# Side-chain edits in a minibinder for a Cohnella Rieske protein

The target is a Rieske (2Fe-2S) protein from Cohnella.

Target sequence: MKQVVCSSDDLVPGQKRAVQIGLRSVVLVRMNSGEYCALLNVCPHQGARLSDGELTGTTLPADVGEYVFGRENEVLRCPWHRWEFDVTSGNALFNDRRACVKRYEVTVEEGNVVIHY

Starting binder sequence: DRERRRYSEEIEKLYNAIEKLAKKGDKKYEDKIWELYKMLTYAYEALKTRGLADKKDEKLYKRGKKIIDEFFQ

Predicted structure:
């Protein structure tokens, strides 16, 4: 099934928005690349709305004594307990890496953002 | 050997910093504790993926993770 959720120009890169897909809330993200990602709007830890969190980057692997930050606007941080999720896969990046958020396929069709479910 | 010592020392430093800040119990340290935990995770993984992590490294990492779980609930 699929649903048009907005115009492809409604979000600028770095923005996110909660959208309703049937009975489910989904957080739509536009990354710096211009590509869209969509995740179920529920943190698997304790059920926080992920859209209330922050679209950000994260700490990357680095050598001893180095701090490297990257992947800006590709990481969704839960507002309650700071769990971080890769928006392209829905996978948790730290805490319990077996945890994931359901990912939805997103396409742009005739100038509209379409979520497939 | 030298690389192992560098990372094991870093793991211990990061764990000690996490423990010290978490014991204060003040929510203003949340962001710093979280950043330290991410750095601790990567330092441990640098050794673990190479088969170089010893029991102390693993113990400190697991203690750090437990502190994080308790601090953030």
């Amino acid at each position: 099934m699929k649903q048009v959720v907005c115009s492809s120009d409604d979000l600028v890169p770095g923005q996110k928005r909660a959208v309703q897909i049937g009975l489910r809330s989904v957080v739509l993200v536009r990354m710096n690349s211009g590509e869209y990602c969509a995740l179920l709007n529920v943190c698997p830890h304790q059920g926080a709305r992920l859209s209330d969190g922050e679209l950000t980057g994260t700490t990357l692997p680095a050598d001893v004594g180095e701090y490297v930050f990257g992947r800006e606007n590709e990481v969704l941080r839960c507002p309650w307990h700071r769990w971080e999720f890769d928006v392209t896969s829905g996978n948790a990046l730290f805490n319990d890496r077996r945890a994931c958020v359901k990912r939805y396929e997103v396409t742009v069709e005739e100038g509209n953002v379409v979520i497939h479910y | 050997d030298r690389e192992r010592r560098r990372y094991s020392e870093e793991i211990e430093k990061l764990y000690n910093a996490i423990e010290k800040l978490a014991k204060k119990g003040d929510k203003k340290y949340e962001d710093k504790i979280w950043e330290l935990y991410k750095m601790l995770t990567y330092a441990y993984e640098a050794l673990k993926t190479r088969g170089l992590a010893d029991k102390k490294d693993e113990k400190l990492y697991k203690r750090g993770k437990k502190i994080i779980d308790e601090f953030f609930q």

Every structure and binding outcome described here comes from computation, not from measurement.

Mutant 1. If tyrosine 42 to lysine is applied to the starting binder, binding is predicted to fall sharply. Tyr42, in the binder's second helix, lies against the target's Thr59, Leu60, Pro61 and Phe94 and hydrogen-bonds to the backbone of Thr59. With lysine, the model finds no reliable way to dock the binder. A charged amine is probably a poor match for this largely nonpolar patch. The starting design remains the running best.

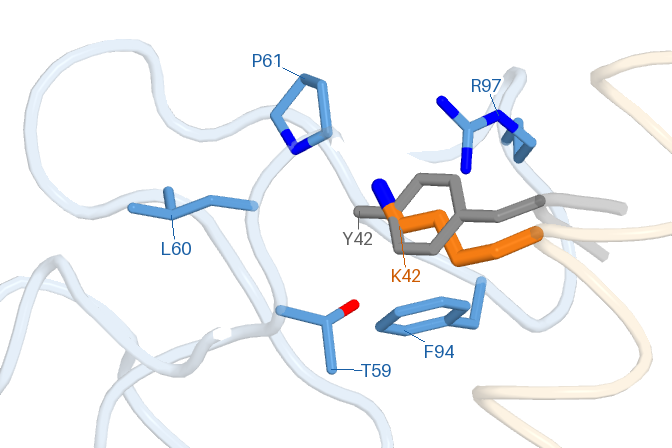
Tyrosine 42 to lysine, with the old side chain in gray, the new one in orange, and the target's Thr59, Leu60, Pro61, Phe94 and Arg97 in blue. The close-ups each come from a single predicted structure, whose polar contacts are dashed; the text counts only contacts that most of the models share.

Mutant 2. It seems that glutamine 73 to glycine, when placed in the running best, is of little consequence for predicted binding. Gln73, the binder's last residue, only grazes the target's His81, and glycine brushes His81 and Gln46 just as lightly. The side chain apparently has little to contribute from this position. The edit is not kept.

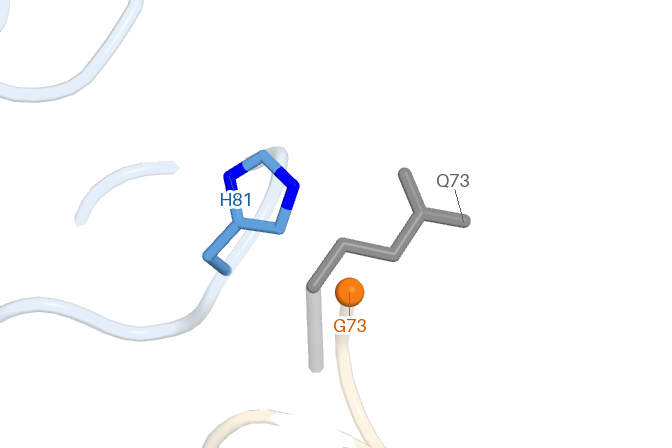
Glutamine 73 to glycine, shown with the target's His81.

Mutant 3. Aspartate 69 to tyrosine is a predicted loss for binding. Asp69, in the binder's third helix, has only a glancing contact with the target's Asn95, and the tyrosine finds no lasting partner on the target. So small a change in contacts does not explain the loss. Asp69 stays.

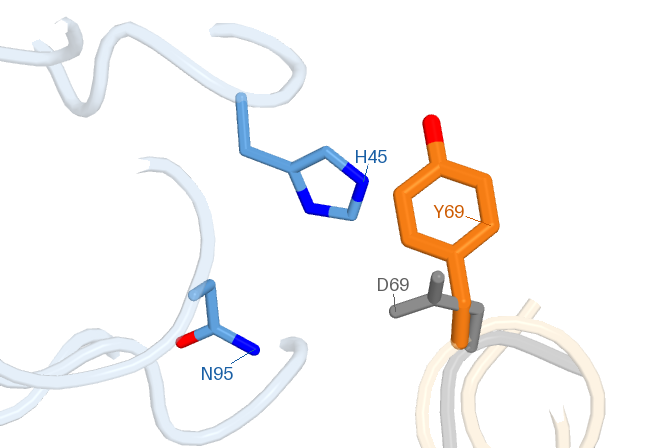
Aspartate 69 to tyrosine, shown with the target's His45 and Asn95.

Mutant 4. If the binder's tyrosine 7 is changed to lysine, binding is expected to go down. From the first helix, Tyr7 rests on the target's Val64 and hydrogen-bonds to Asp63. Lysine still reaches Val64, but its hydrogen bond goes to the backbone of Ala62, and it forms no salt bridge with Asp63. A flexible, charged side chain may be a poorer cover for the valine than a hydrophobic one. The edit is dropped.

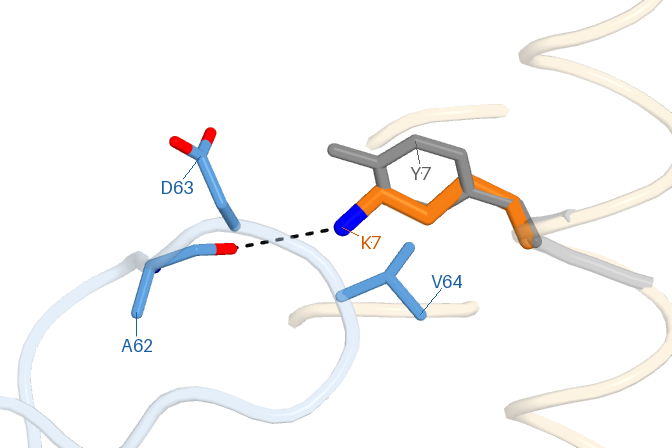
Tyrosine 7 to lysine, shown with the target's Ala62, Asp63 and Val64.

Mutant 5. Tyrosine 42 to leucine, placed in the running best, appears favorable to computed binding. Leucine gives up the hydrogen bond to the target's Thr59 backbone, but keeps the contacts with Thr59, Leu60, Pro61 and Phe94 and adds Tyr67. A compact, branched hydrocarbon seems to fit this patch better than the ring does.

The neighboring contacts also rearrange. The binder's Glu10 moves from the target's Val64 to Gly65 and hydrogen-bonds to Tyr67, while the binder's Glu35 and Tyr7 lose their hydrogen bonds to Tyr67 and Asp63, respectively. This mutant becomes the running best.

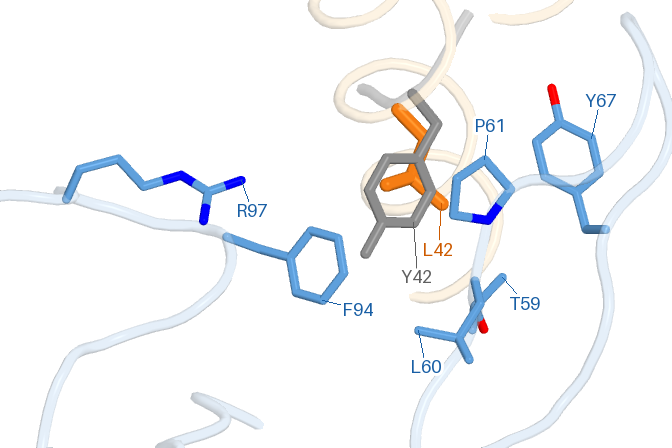
Tyrosine 42 to leucine, shown with the target's Thr59, Leu60, Pro61, Tyr67, Phe94 and Arg97.

Mutant 6. Lysine 38 to isoleucine is a large loss for predicted binding. Lys38, a turn before Leu42 in the binder's second helix, lies along the target's Thr59, Glu84 and Phe94, hydrogen-bonding to Thr59 and forming a salt bridge with Glu84. The isoleucine mutant settles into no trustworthy complex. Isoleucine offers nonpolar surface but neither polar interaction, which suggests that packing alone is insufficient here. Lys38 is retained.

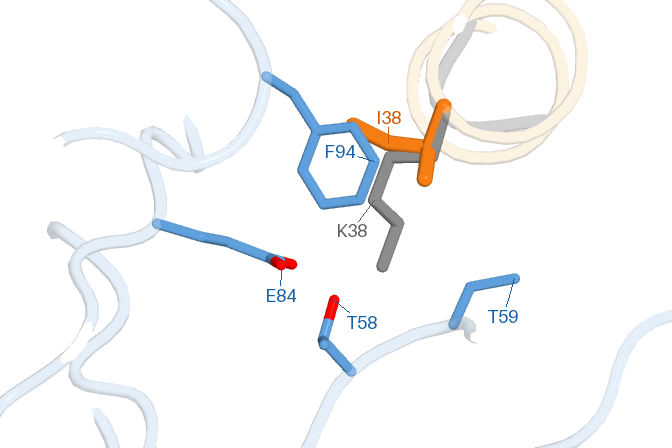
Lysine 38 to isoleucine, laid onto the earlier design's pose, with the target's Thr58, Thr59, Glu84 and Phe94.

Mutant 7. If arginine 6 to phenylalanine is applied to the binder, modelled binding weakens. Arg6, in the first helix, leans against the target's Val64. Phenylalanine covers both Val64 and Gly65, and the binder's Glu3 also comes to touch Val64. However, the binder's Glu10 loses its contact with Gly65 and its hydrogen bond to Tyr67. The ring may displace Glu10 at a cost that the added packing does not repay. The running best is unchanged.

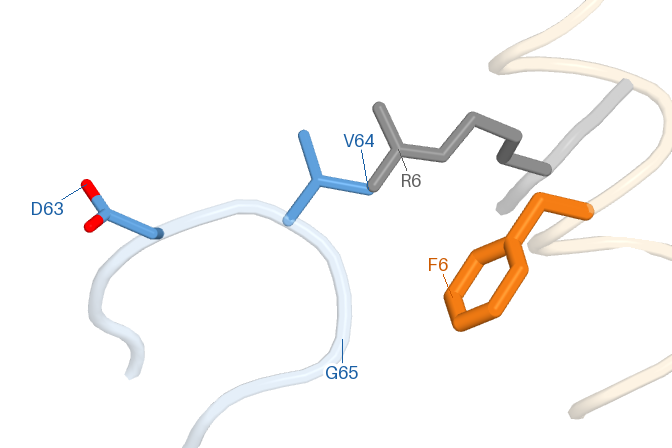
Arginine 6 to phenylalanine, shown with the target's Asp63, Val64 and Gly65.

Mutant 8. It seems that lysine 38 to threonine, when placed in the running best, is strongly unfavorable to predicted binding. The model cannot place this mutant on the target with any certainty. Threonine can form hydrogen bonds, but it is uncharged and probably too short to replace the lysine's links to the target's Thr59 and Glu84. Like isoleucine, it also branches next to the backbone, which tends to disfavor a helix. The edit is discarded.

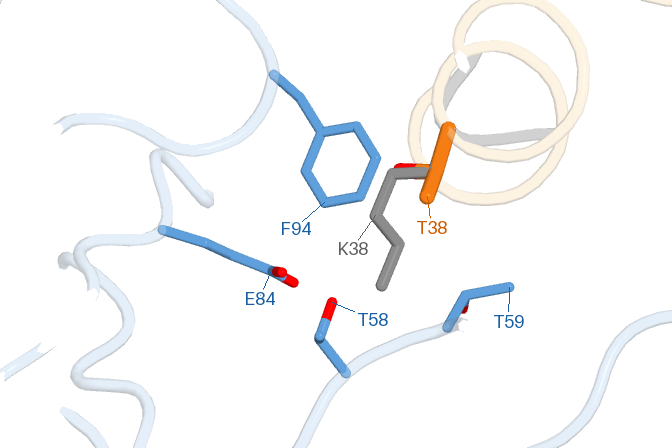
Lysine 38 to threonine, superimposed on the earlier design's pose, with the target's Thr58, Thr59, Glu84 and Phe94.

Mutant 9. Tyrosine 7 to leucine is about neutral for computed binding. In the running best, the binder's Tyr7 no longer hydrogen-bonds to the target's Asp63 and simply rests on Val64, and leucine does the same. Together with the earlier lysine edit, this suggests that the position favors an uncharged, hydrophobic side chain, which need not be aromatic. Tyr7 stays.

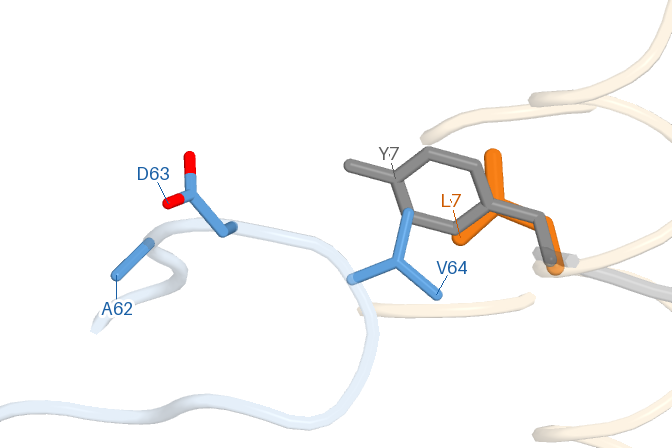
Tyrosine 7 to leucine, shown with the target's Ala62, Asp63 and Val64.

Mutant 10. If the binder's lysine 38 becomes proline, binding is predicted to drop steeply. No dependable bound structure emerges. Proline cannot supply the salt bridge to the target's Glu84 or the hydrogen bond to Thr59. It also lacks the backbone amide hydrogen that a helix uses, so it may distort the helix that carries much of the interface. The edit is not kept.

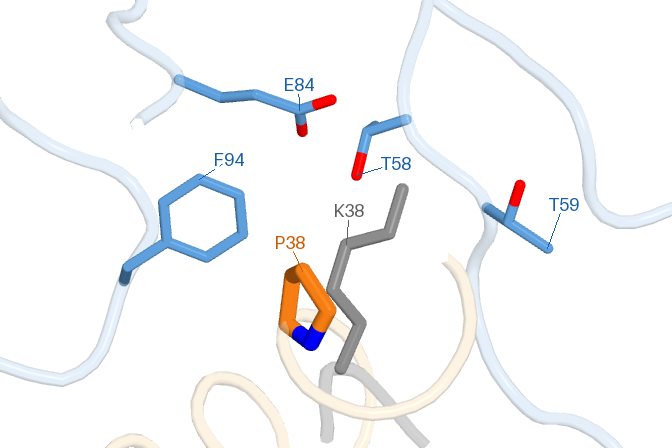
Lysine 38 to proline, shown with the target's Thr58, Thr59, Glu84 and Phe94.

Mutant 11. In the running best, leucine 42 to glutamine appears highly unfavorable to modelled binding. The binder's Leu42 nestles among the target's Thr59, Leu60, Pro61, Tyr67 and Phe94, whereas the glutamine mutant has no well-defined position on the target. Glutamine is close to leucine in size and carries no charge, so its polar amide is the likely difficulty on this nonpolar surface. Leu42 is retained.

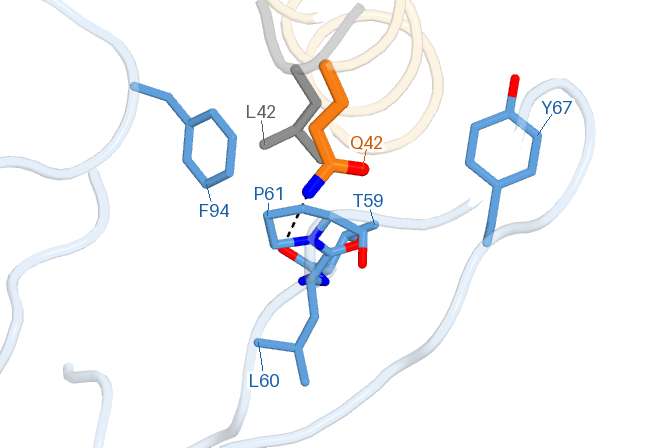
Leucine 42 to glutamine, shown with the target's Thr59, Leu60, Pro61, Tyr67 and Phe94.

Mutant 12. Aspartate 31 to glutamate is essentially neutral for predicted binding. Asp31, early in the binder's second helix, forms a salt bridge with the target's Arg82. The longer glutamate keeps the charge but makes only faint contact with that arginine. Since the bridge disappears without evident cost, it probably contributes little. The edit is not carried forward.

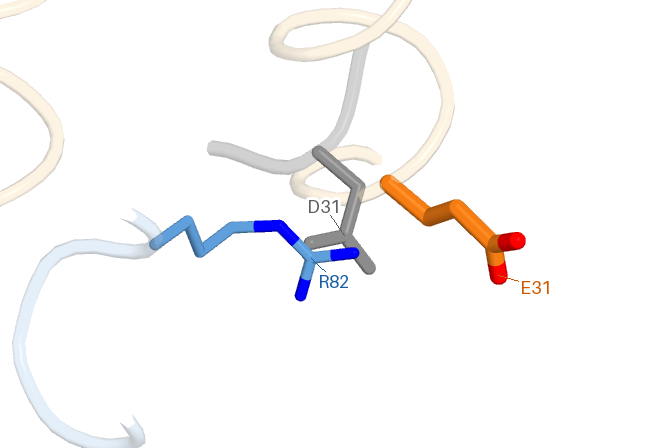
Aspartate 31 to glutamate, shown with the target's Arg82.

Mutant 13. If lysine 38 to arginine is applied to the binder, binding is expected to go down. Arginine preserves the hydrogen bond to the target's Thr59, the salt bridge with Glu84 and the packing against Thr59 and Phe94. Elsewhere, the binder's Arg6 gains a salt bridge with Asp63. However, Arg38 no longer lies snugly along Glu84, and its charge comes close to the target's Arg77.

Length and positive charge may explain why this mutant still docks when the isoleucine, threonine and proline mutants do not. Repulsion and a looser fit may explain why it trails lysine, which stays.

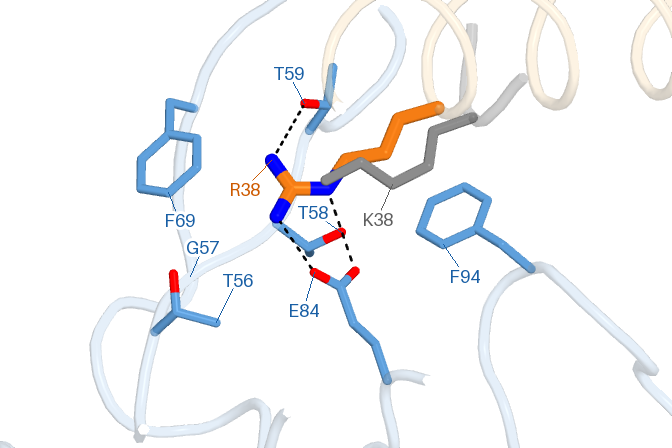
Lysine 38 to arginine, shown with target residues including Thr58, Thr59, Glu84 and Phe94.

Mutant 14. It seems that threonine 41 to tryptophan, when placed in the running best, is favorable to predicted binding. Thr41, in the binder's second helix, touches only the target's Phe94, while tryptophan spreads over the loop of Phe94, Asn95 and Asp96. The binder's Tyr61 gains a hydrogen bond to Asp96, although its Trp34 loses contact with Asn95. The broad indole ring probably covers surface that threonine leaves exposed. This mutant, carrying Trp41 and Leu42, becomes the running best.

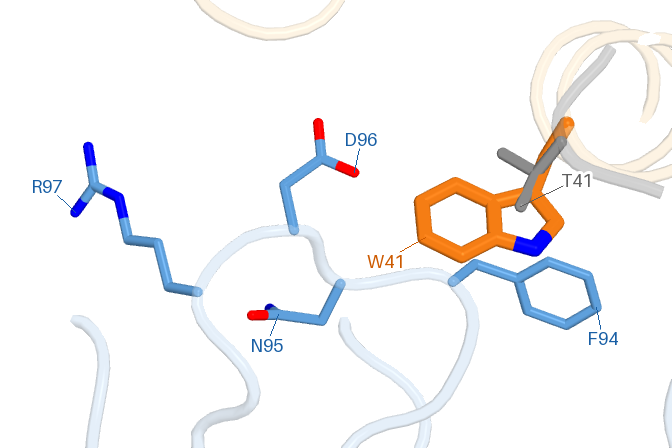
Threonine 41 to tryptophan, shown with the target's Phe94, Asn95, Asp96 and Arg97.

Mutant 15. Leucine 42 to phenylalanine is a large computed loss for binding. Phenylalanine keeps the contacts with the target's Thr59, Leu60, Pro61 and Phe94, but misses Tyr67. The binder's Glu10 slips back from Gly65 to Val64 and loses its hydrogen bond to Tyr67, and the binder's Tyr61 loses its bond to Asp96.

Shape therefore seems to matter as well as hydrophobicity. The ring may seat the binder much as the original tyrosine does, but without that residue's hydrogen bond to the Thr59 backbone. Leu42 stays.

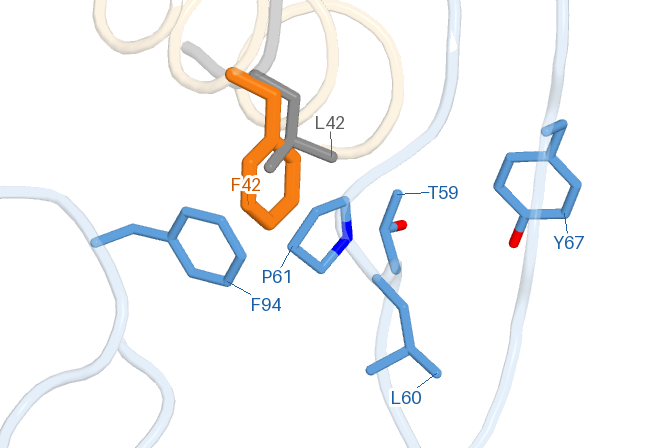
Leucine 42 to phenylalanine, shown with the target's Thr59, Leu60, Pro61, Tyr67 and Phe94.

Mutant 16. If the binder's lysine 65 is changed to arginine, predicted binding stays about level. Lys65, in the third helix, lies against the target's Asp96, and arginine only skims it. Neither forms a salt bridge there, so the position appears indifferent to the choice between these two bases. The edit is not kept.

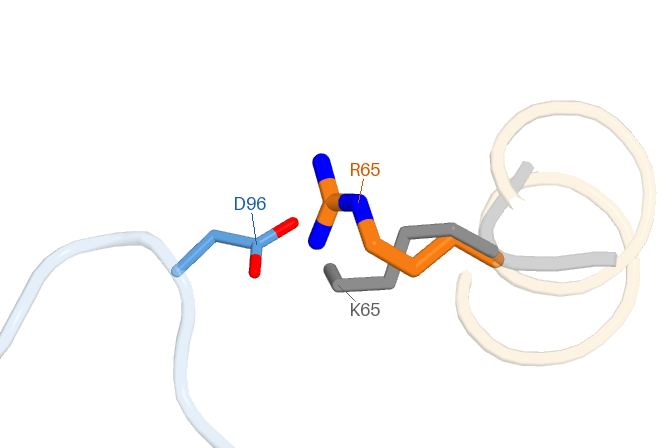
Lysine 65 to arginine, shown with the target's Asp96.

Mutant 17. Aspartate 31 to alanine, placed in the running best, appears favorable to modelled binding. The salt bridge with the target's Arg82 gives way to a marginal contact, and the binder's Trp34 loses its packing against Glu84. These contacts do not explain the gain. Alanine favors a helix more strongly than either aspartate or glutamate and is less costly to strip of water, and either property might contribute. The edit is kept.

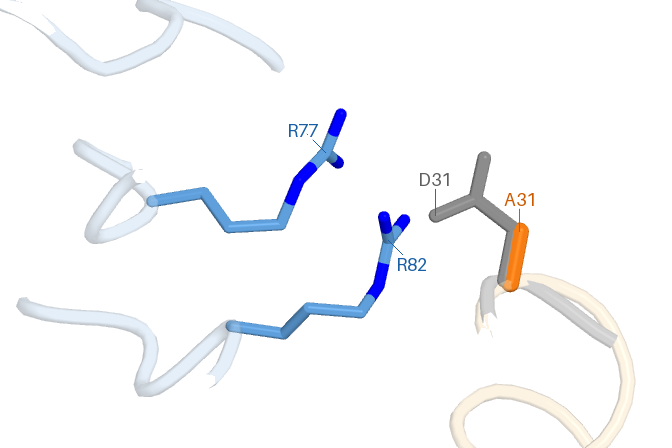
Aspartate 31 to alanine, shown with the target's Arg77 and Arg82.

The best design overall combines tyrosine 42 to leucine, threonine 41 to tryptophan and aspartate 31 to alanine. It is predicted to bind far better than the starting design, and its interface is modelled with confidence.

Final binder sequence: DRERRRYSEEIEKLYNAIEKLAKKGDKKYEAKIWELYKMLWLAYEALKTRGLADKKDEKLYKRGKKIIDEFFQ

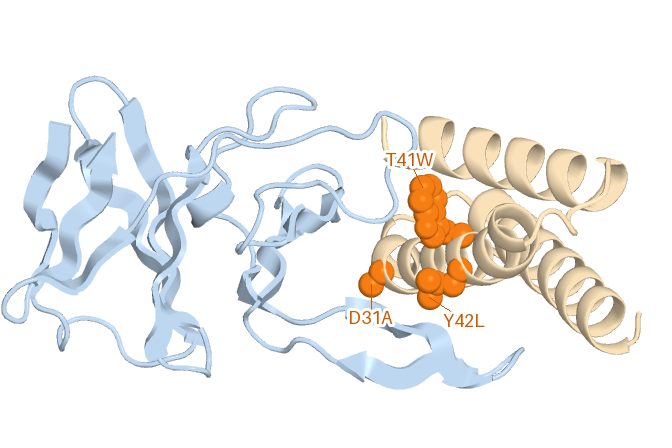
The whole final complex, with the target in pale blue, the binder in pale orange and the side chains that differ from the start as orange spheres.

The predictions favor a binder whose second helix carries the interface through positions 38, 41 and 42. Position 38 prefers lysine, which pairs with the target's Glu84, hydrogen-bonds to Thr58 and Thr59, and lies against Phe94. Position 41 benefits from a broad tryptophan ring over the target's Phe94, Asn95 and Asp96. Position 42 prefers a compact, aliphatic leucine among the target's Thr59, Leu60, Pro61, Tyr67 and Phe94.

Around this center, the predictions favor alanine over an acid at binder position 31, and tyrosine or leucine at position 7 against the target's Val64. The binder's Glu10 and Tyr61 hydrogen-bond to the target's Tyr67 and Asp96 in the better designs, while its Trp34 and Phe72 flank Arg82, though none of these residues is tested by an edit of its own. Positions 65 and 73 tolerate the edits tried.

The edits most strongly disfavored put lysine, glutamine or phenylalanine at binder position 42, or a short, uncharged residue at position 38. Smaller predicted losses argue against arginine at 38, phenylalanine at 6, lysine at 7 and tyrosine at 69.